A minibinder against a DUF2459 domain-containing protein from Catalinimonas

The starting design is a 64-residue minibinder that lays two helices and their connecting loop against the target, a DUF2459 domain-containing protein from Catalinimonas. All structures and binding outcomes here are computed, not measured.

Target sequence: MSANAQDQQIYVVSQGWHSGLVVPSSCIADSLWPEKHDYSEYEHIQIGWGDKDFYQNPGFSIWYGAKAVLWPTKSALQVLGLHQLSNLQYYANETVLLQASQAQYTSLCKFLLTQFQQNDSARFIPLKEGLYQNSHFFLGEQSYYFPKNSNVWTASALKHAGFDLTPIWYQSQRSLLKRMKKEGKLVYSKKE

Starting design: MSAKEYKETLKKFLKDILERLDEEIEPEDKQILISALEILKDHIGDDDPDIAKLIDEAIDGLRS

Predicted complex (target, then binder):
């Protein structure tokens, strides 16, 4: 039998025009969270990525206002704490369950860590409160620039988790979730 | 990221698009890429003829 005796469950989710990943909070070392925004307290966290100013200000919700975000800008990550996975039914349009080996999961967690900027005390740098209850924005390490939008970023993270996809093709959350249903199982979608 | 670094990164992405046009790409993703490439060309294409050419090739390939 293969050496893959234990698989880790992860989820890709859609919310409006955005996508995100849901992982156990242990994916990120507890010490990296600032005291006021300690996401190690949650069983799971959802992480999304986007332009620092656009993502934090929902009045600018055109995903590809290409006029708005073509040039490199700073990025931010929105972290949402989940006390239980069933809460996804209130935040996500679709939720797809994926299986990753422990090695693939470790690779994903390492990638996610690199996406947050750290301060001199080796902690993530909080920005403003997130768009949802129990959520907060953190300063991103990477620049936000074409062709890498929020959905392409989610696809890139999934590639680090071992999924075989070409991230730049997944400009929309619809195409990304459609692709990931081939790899996993739709466990939930919001009623119309 | 400097302007020079961005231009090099963009050239790599454009060439990657051109090499992968035979992959399955949803029509909505193609249109999103084309729209962004047209705006990008308008903003930086006059400054760098090599990028402008790569952008045109990518748009033509995505429209095919």
């Amino acid at each position: 039998m293969s050496a893959n005796a234990q698989d880790q469950q992860i989820y890709v989710v859609s919310q409006g025009w955005h996508s995100g990943l849901v992982v156990p909070s242990s994916c990120i070392a507890d010490s990296l969270w600032p005291e006021k925004h300690d996401y190690s307290e949650y069983e799971h966290i959802q992480i999304g990525w986007g332009d620092k100013d656009f993502y934090q200000n929902p009045g600018f919700s055109i995903w590809y206002g290409a006029k708005a975000v073509l040039w490199p800008t700073k990025s931010a990550l929105q972290v949402l704490g989940l006390h239980q996975l069933s809460n996804l039914q209130y935040y996500a349009n679709e939720t797809v369950l994926l299986q990753a080996s422990q090695a693939q999961y470790t690779s994903l967690c390492k990638f996610l860590l690199t996406q947050f900027q750290q301060n001199d005390s080796a902690r993530f740098i909080p920005l403003k409160e997130g768009l949802y209850q129990n959520s907060h924005f953190f300063l991103g390490e990477q620049s936000y620039y074409f062709p890498k939008n929020s959905n392409v970023w989610t696809a890139s993270a999934l590639k680090h988790a071992g999924f075989d996809l070409t991230p730049i093709w997944y400009q929309s959350q619809r195409s990304l979730l459609k692709r990931m249903k081939k790899e996993g199982k739709l466990v939930y979608s919001k009623k119309e | 990221m400097s302007a020079k670094e961005y231009k090099e990164t963009l050239k790599k992405f454009l060439k990657d698009i051109l090499e992968r046009l035979d992959e399955e790409i949803e029509p909505e993703d193609k249109q999103i890429l084309i729209s962004a490439l047209e705006i990008l060309k308008d903003h930086i294409g006059d400054d760098d003829p090599d990028i402008a050419k790569l952008i045109d090739e990518a748009i033509d390939g995505l429209r095919s």

Every residue named with a number above 64 is the target's; the rest are the binder's. Helix 1 runs across Pro72, Tyr145, Pro147 and Ile168. The connecting loop wraps Trp169 and pairs Glu26 with Lys178. Helix 2 begins with hydrogen bonds around Ser172, then crosses Phe146 toward Leu70. Each candidate is built on the incumbent, the best design so far.

If the binder takes on Glu28Ala+Leu40Ala, its engagement with the target will likely be severely impaired. Glu28, early in helix 2, hydrogen-bonds to Ser172 and forms a salt bridge with Arg174, and alanine can do neither. Leu40 only grazes Leu70 and Phe146, so the lost carboxylate is the likelier cause, though the two effects are not separated.

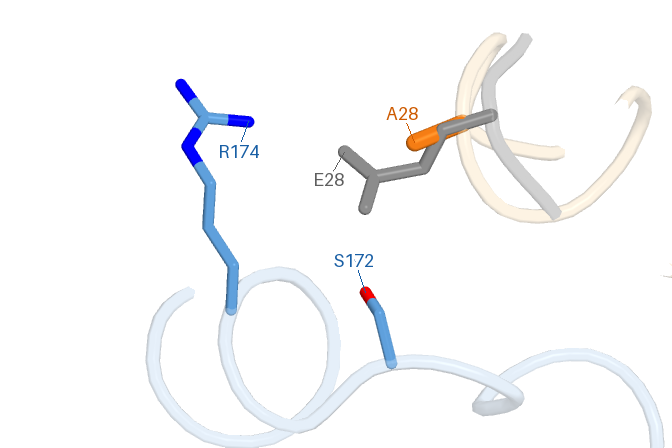
Glu28Ala near target Ser172 and Arg174, with the old side chain gray, the new one orange and target residues blue. In every panel, a dashed line is a polar contact in that particular model; the discussion ignores those that don't recur across predictions.

With Glu28Pro+Ile44Leu, predicted binding comes out weaker than for the incumbent. Proline also gives up Ser172 and Arg174, while position 44 makes no lasting target contact with either side chain. That again suggests a need for the acid at 28.

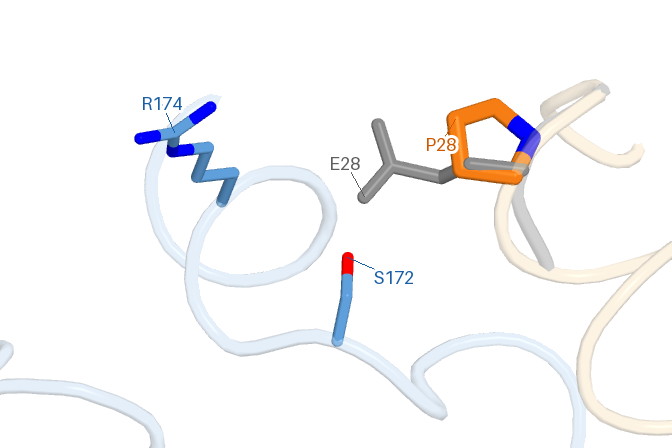
Glu28Pro beside target Ser172 and Arg174.

Given Glu24Ala+Leu33Glu, the model would expect greatly diminished binding, and it cannot place the binder reliably. Glu24 in the loop merely brushes Trp169, but Leu33 on helix 2 nestles among Phe146, Trp169 and Gln171. Burying a charge against those rings is probably the main cost.

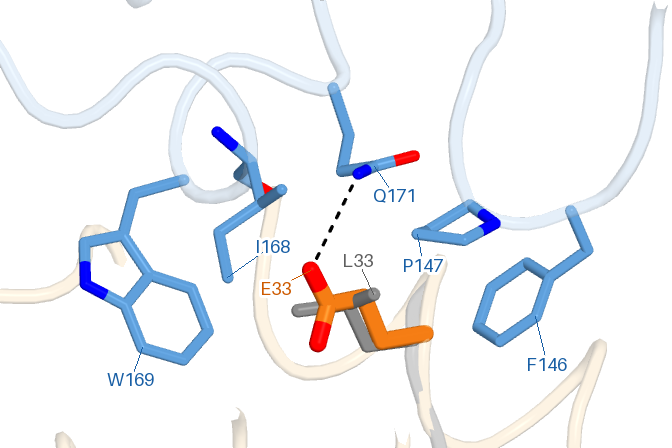
Leu33Glu with target Phe146, Trp169 and Gln171.

The predicted affinity of the Phe13His+Asp16His variant comes out ahead, making it the incumbent. On helix 1, His13 keeps the phenylalanine's contacts with Tyr145 and Pro147 but lets go of Ile168. His16 rests on that isoleucine, which Asp16 scarcely reached, and Leu40 settles onto Leu70. An imidazole plausibly suits Ile168 better than a carboxylate, but neither substitution can be credited alone.

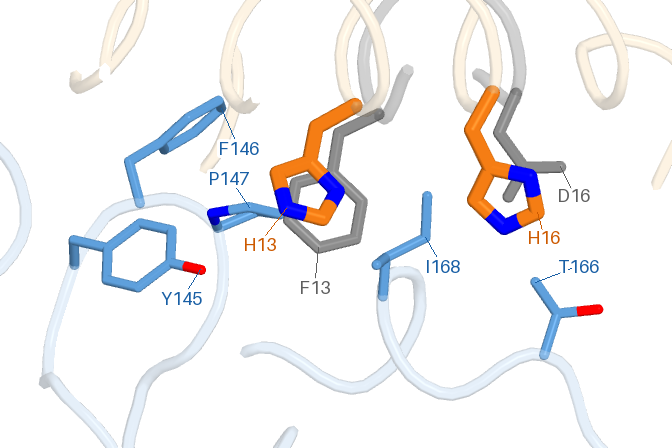
Phe13His+Asp16His with target Tyr145, Pro147 and Ile168.

The modelled interaction between the target and the Met1Phe+Ile25Leu variant suffers badly. At the N-terminus, phenylalanine keeps the methionine's contact with Pro72 and adds Tyr145, while in the loop leucine lies on Trp169 as isoleucine did. These contacts do not explain the drop.

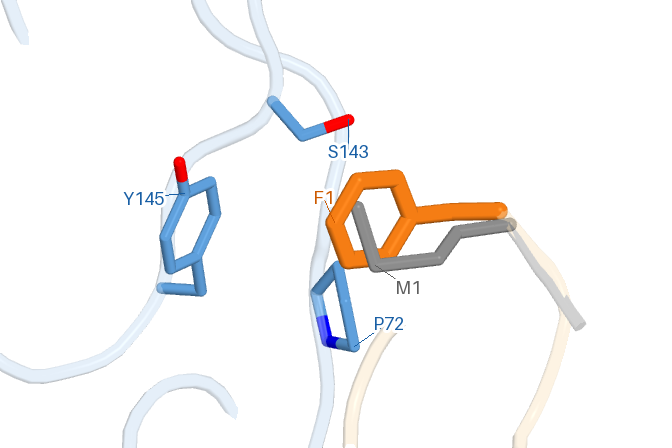
Met1Phe near target Pro72, Ser143 and Tyr145.

If Leu40Val+His43Ala is made, binding is predicted to be poorer. Leu40 on helix 2 now spans Leu70 and Phe146, whereas the shorter valine meets Val69 instead. His43 had no persistent contact and alanine only skims Leu70, so the leucine's reach is probably what is missed.

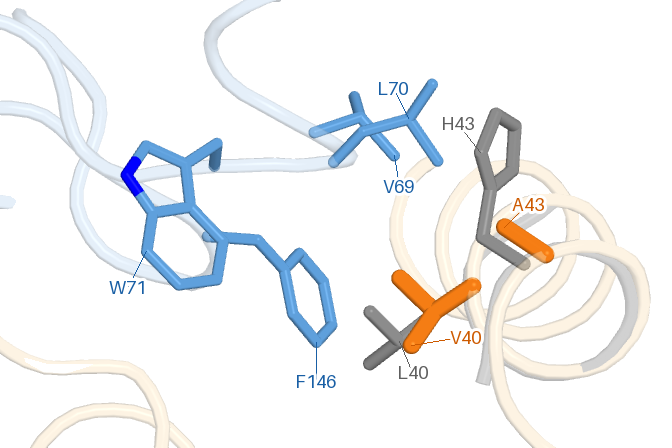
Leu40Val+His43Ala with target Val69, Leu70 and Phe146.

If the binder takes on Ile32Leu+Leu37Asn, its predicted engagement is strongly impaired. Leu32 keeps Gln171 but loses the isoleucine's contact with Ser172. Asn37 still meets Phe146, though a polar amide is presumably a poor replacement for leucine against that ring. Elsewhere Ile17 takes over Ile168 from His16, and Leu40 slips off Leu70.

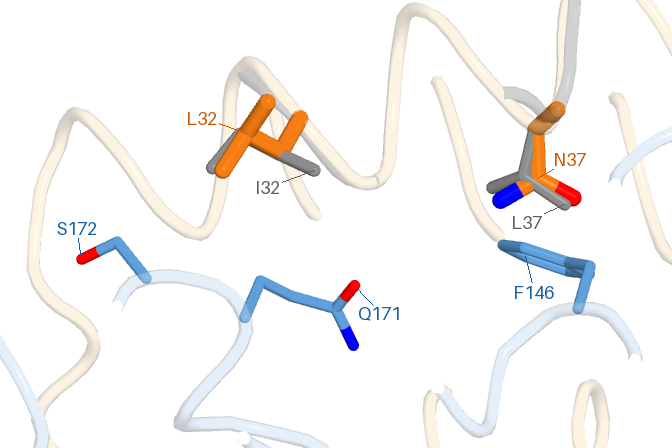
Ile32Leu+Leu37Asn with target Phe146, Gln171 and Ser172.

With His13Val, computed binding comes out about equal, and histidine stays. Valine keeps Pro147 and trades Tyr145 for Phe146, while Leu40 loses Leu70. A ring appears dispensable here, perhaps because a small hydrophobic side chain can find other packing.

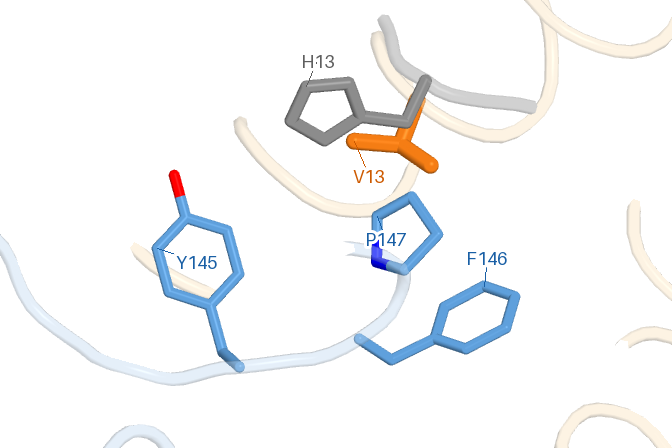
His13Val against target Tyr145, Phe146 and Pro147.

Given Glu23Tyr+Asp29Glu, the model would expect sharply diminished binding and finds no dependable arrangement for the complex. Glu23 in the loop hydrogen-bonds to Thr166 and Trp169. Asp29 on helix 2 lies against Trp169 and Gln171 and bonds to Ser175 and the backbone of Gln171 and Ser172. One extra methylene could misalign that network, although the bulky tyrosine may share the blame.

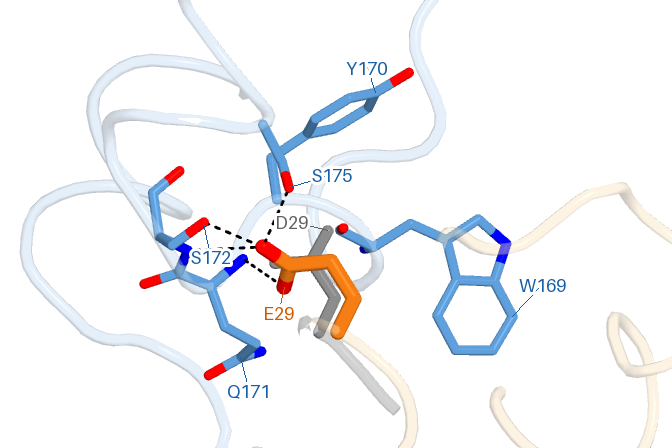
Asp29Glu among target Trp169, Gln171, Ser172 and Ser175.

The predicted affinity of the Leu37Phe+Ile39Met variant comes out ahead, and both substitutions are carried forward. Phe37 meets Phe146 as leucine did, now offering ring against ring, and the longer Met39 covers Val69 as well as Leu70. Fuller coverage of this hydrophobic patch may explain the pair's gain. Around them, Met1 gains Ser143 and Ile17 replaces His16 on Ile168, while Leu10 leaves Phe146 and Ile32 leaves Ser172.

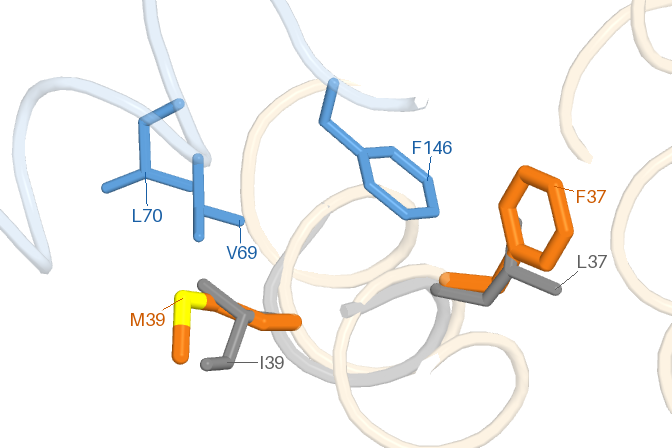
Leu37Phe+Ile39Met with target Val69, Leu70 and Phe146.

The modelled interaction between the target and the Ala36Gly variant benefits, so this becomes the incumbent. The alanine methyl on helix 2 pressed on Phe146, whereas glycine only skirts Phe146 and Val69, and His16 picks up Thr166. Glycine usually costs helix stability, but removing the methyl may let the binder seat more comfortably now that Phe37 is next door.

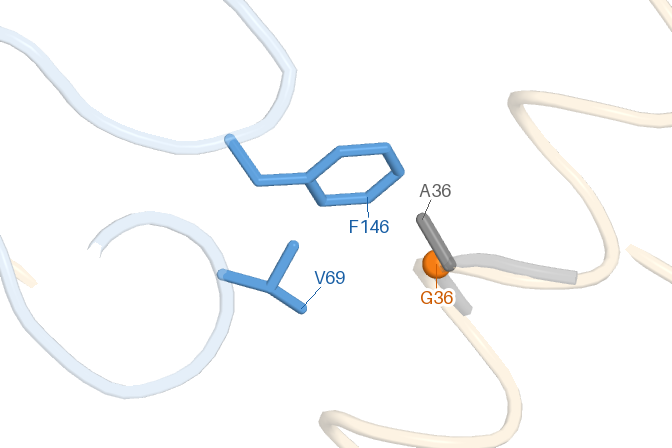
Ala36Gly beside target Val69 and Phe146.

If Leu33Ile is made, predicted binding is comparable, and leucine is retained. Isoleucine keeps Trp169 and Gln171 but loses Phe146, while Leu62 comes into contact with Trp169. Considering the earlier glutamate, hydrophobic character seems to matter more here than exact branching.

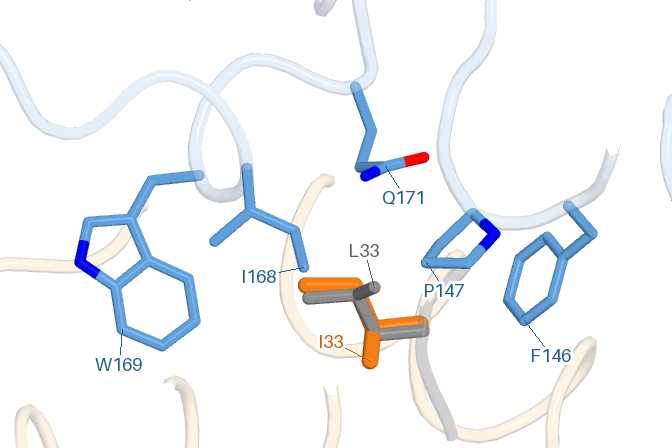
Leu33Ile among target Phe146, Trp169 and Gln171.

If the binder takes on Glu23Asp, its engagement will likely be preserved, which leaves the incumbent in place. The shorter acid drops the hydrogen bond to Thr166 but keeps the one to Trp169 and also lies against that residue. The Thr166 bond therefore looks expendable or compensated.

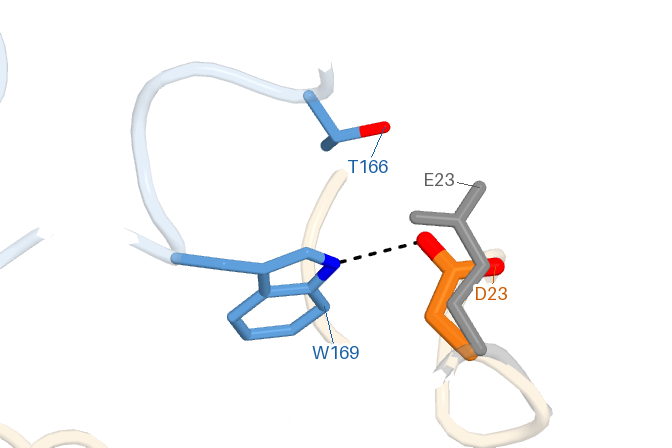
Glu23Asp with target Thr166 and Trp169.

With Ile17Val+Ile25Val, predicted binding comes out about level with the incumbent, and neither is adopted. Val17 on helix 1 still meets Ile168 and Trp169, Val25 still meets Trp169, and Leu62 joins them on the tryptophan. Slightly smaller beta-branched side chains apparently suffice.

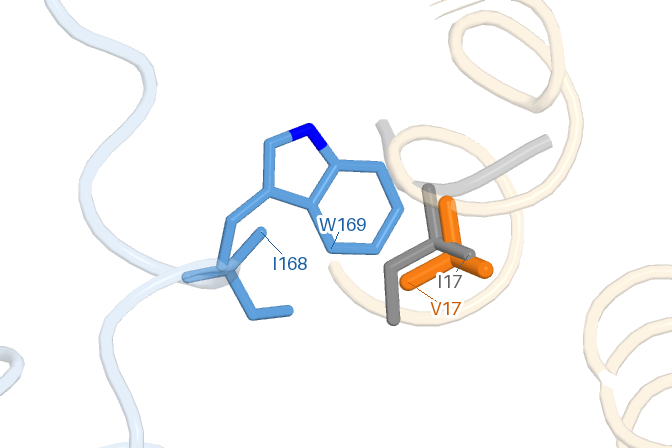
Ile17Val against target Ile168 and Trp169.

Given Arg20Pro+Glu24Arg, the model would expect much diminished binding. Proline removes Arg20's hydrogen bond to Thr166 and may distort helix 1. Where Glu24 just brushed Trp169, arginine brings a positive charge near Lys178, which should repel it. The loop's contacts shift too: Leu21 meets Trp169, and Glu23 loses its hydrogen bond to that residue while gaining one to the Thr166 backbone.

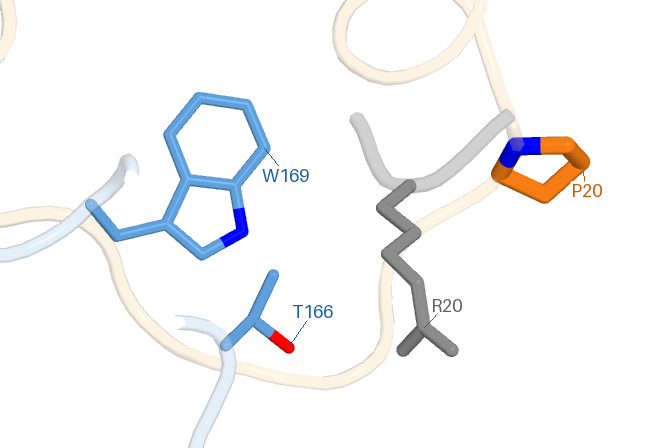
Arg20Pro near target Thr166 and Trp169.

The predicted affinity of the His16Gln+Asp29Trp variant comes out far behind, with the binder's placement left uncertain. Glutamine replaces the histidine resting on Thr166, but the more drastic change is at 29, where a bulky indole cannot reproduce aspartate's bonds to Gln171, Ser172 and Ser175. Both candidates altering Asp29 lose a reliable fit, although each carries a second substitution.

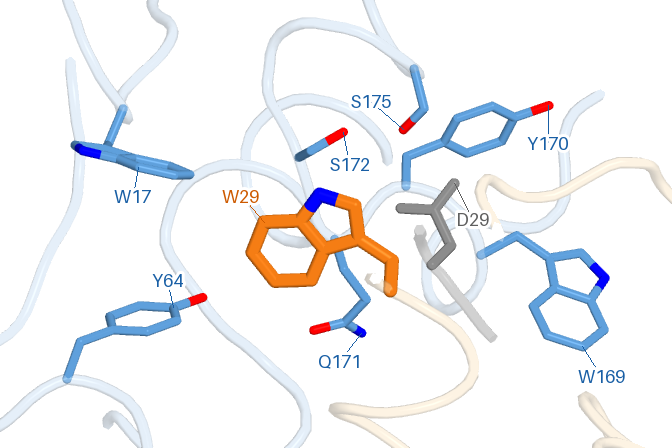
Asp29Trp with target Trp169, Gln171, Ser172 and Ser175.

The best design overall carries Phe13His+Asp16His+Ala36Gly+Leu37Phe+Ile39Met. It is predicted to bind far better than the start, with a confidently modelled interface in which His13 also hydrogen-bonds to Tyr145.

Final design: MSAKEYKETLKKHLKHILERLDEEIEPEDKQILISGFEMLKDHIGDDDPDIAKLIDEAIDGLRS

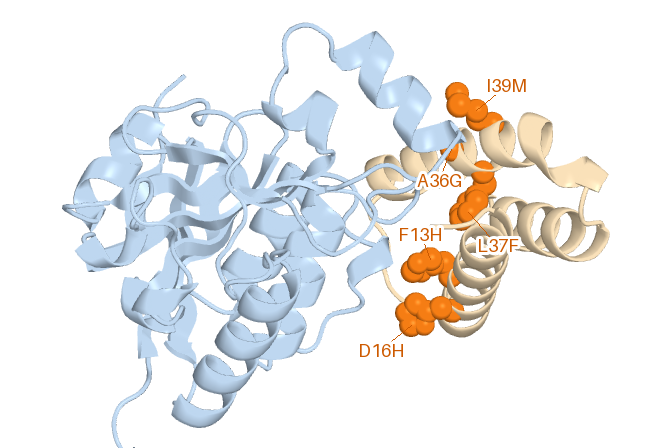
The final complex, with the target pale blue, the binder pale orange and side chains that differ from the start as orange spheres.

For this target, the predictions favor acids at the end of the loop and the start of helix 2: a short Asp29 for the Gln171 and Ser172 backbone and Ser175, Glu28 for Ser172 and Arg174, and the never-varied Glu26 opposite Lys178. Around Trp169 they favor aliphatic side chains at 17, 25 and 33, with either acid at 23. On helix 1, histidines at 13 and 16 suit the surface from Tyr145 to Thr166, with valine tolerated at 13. Over Phe146, Val69 and Leu70, the preferred combination is Phe37, Met39 and Leu40 beside a minimal Gly36.

The changes to avoid, inferred mostly from paired substitutions, are removing the acid at 28, enlarging 29, placing charged or polar groups at 33 or 37, shortening 40, putting proline at 20 and bringing a positive charge near Lys178.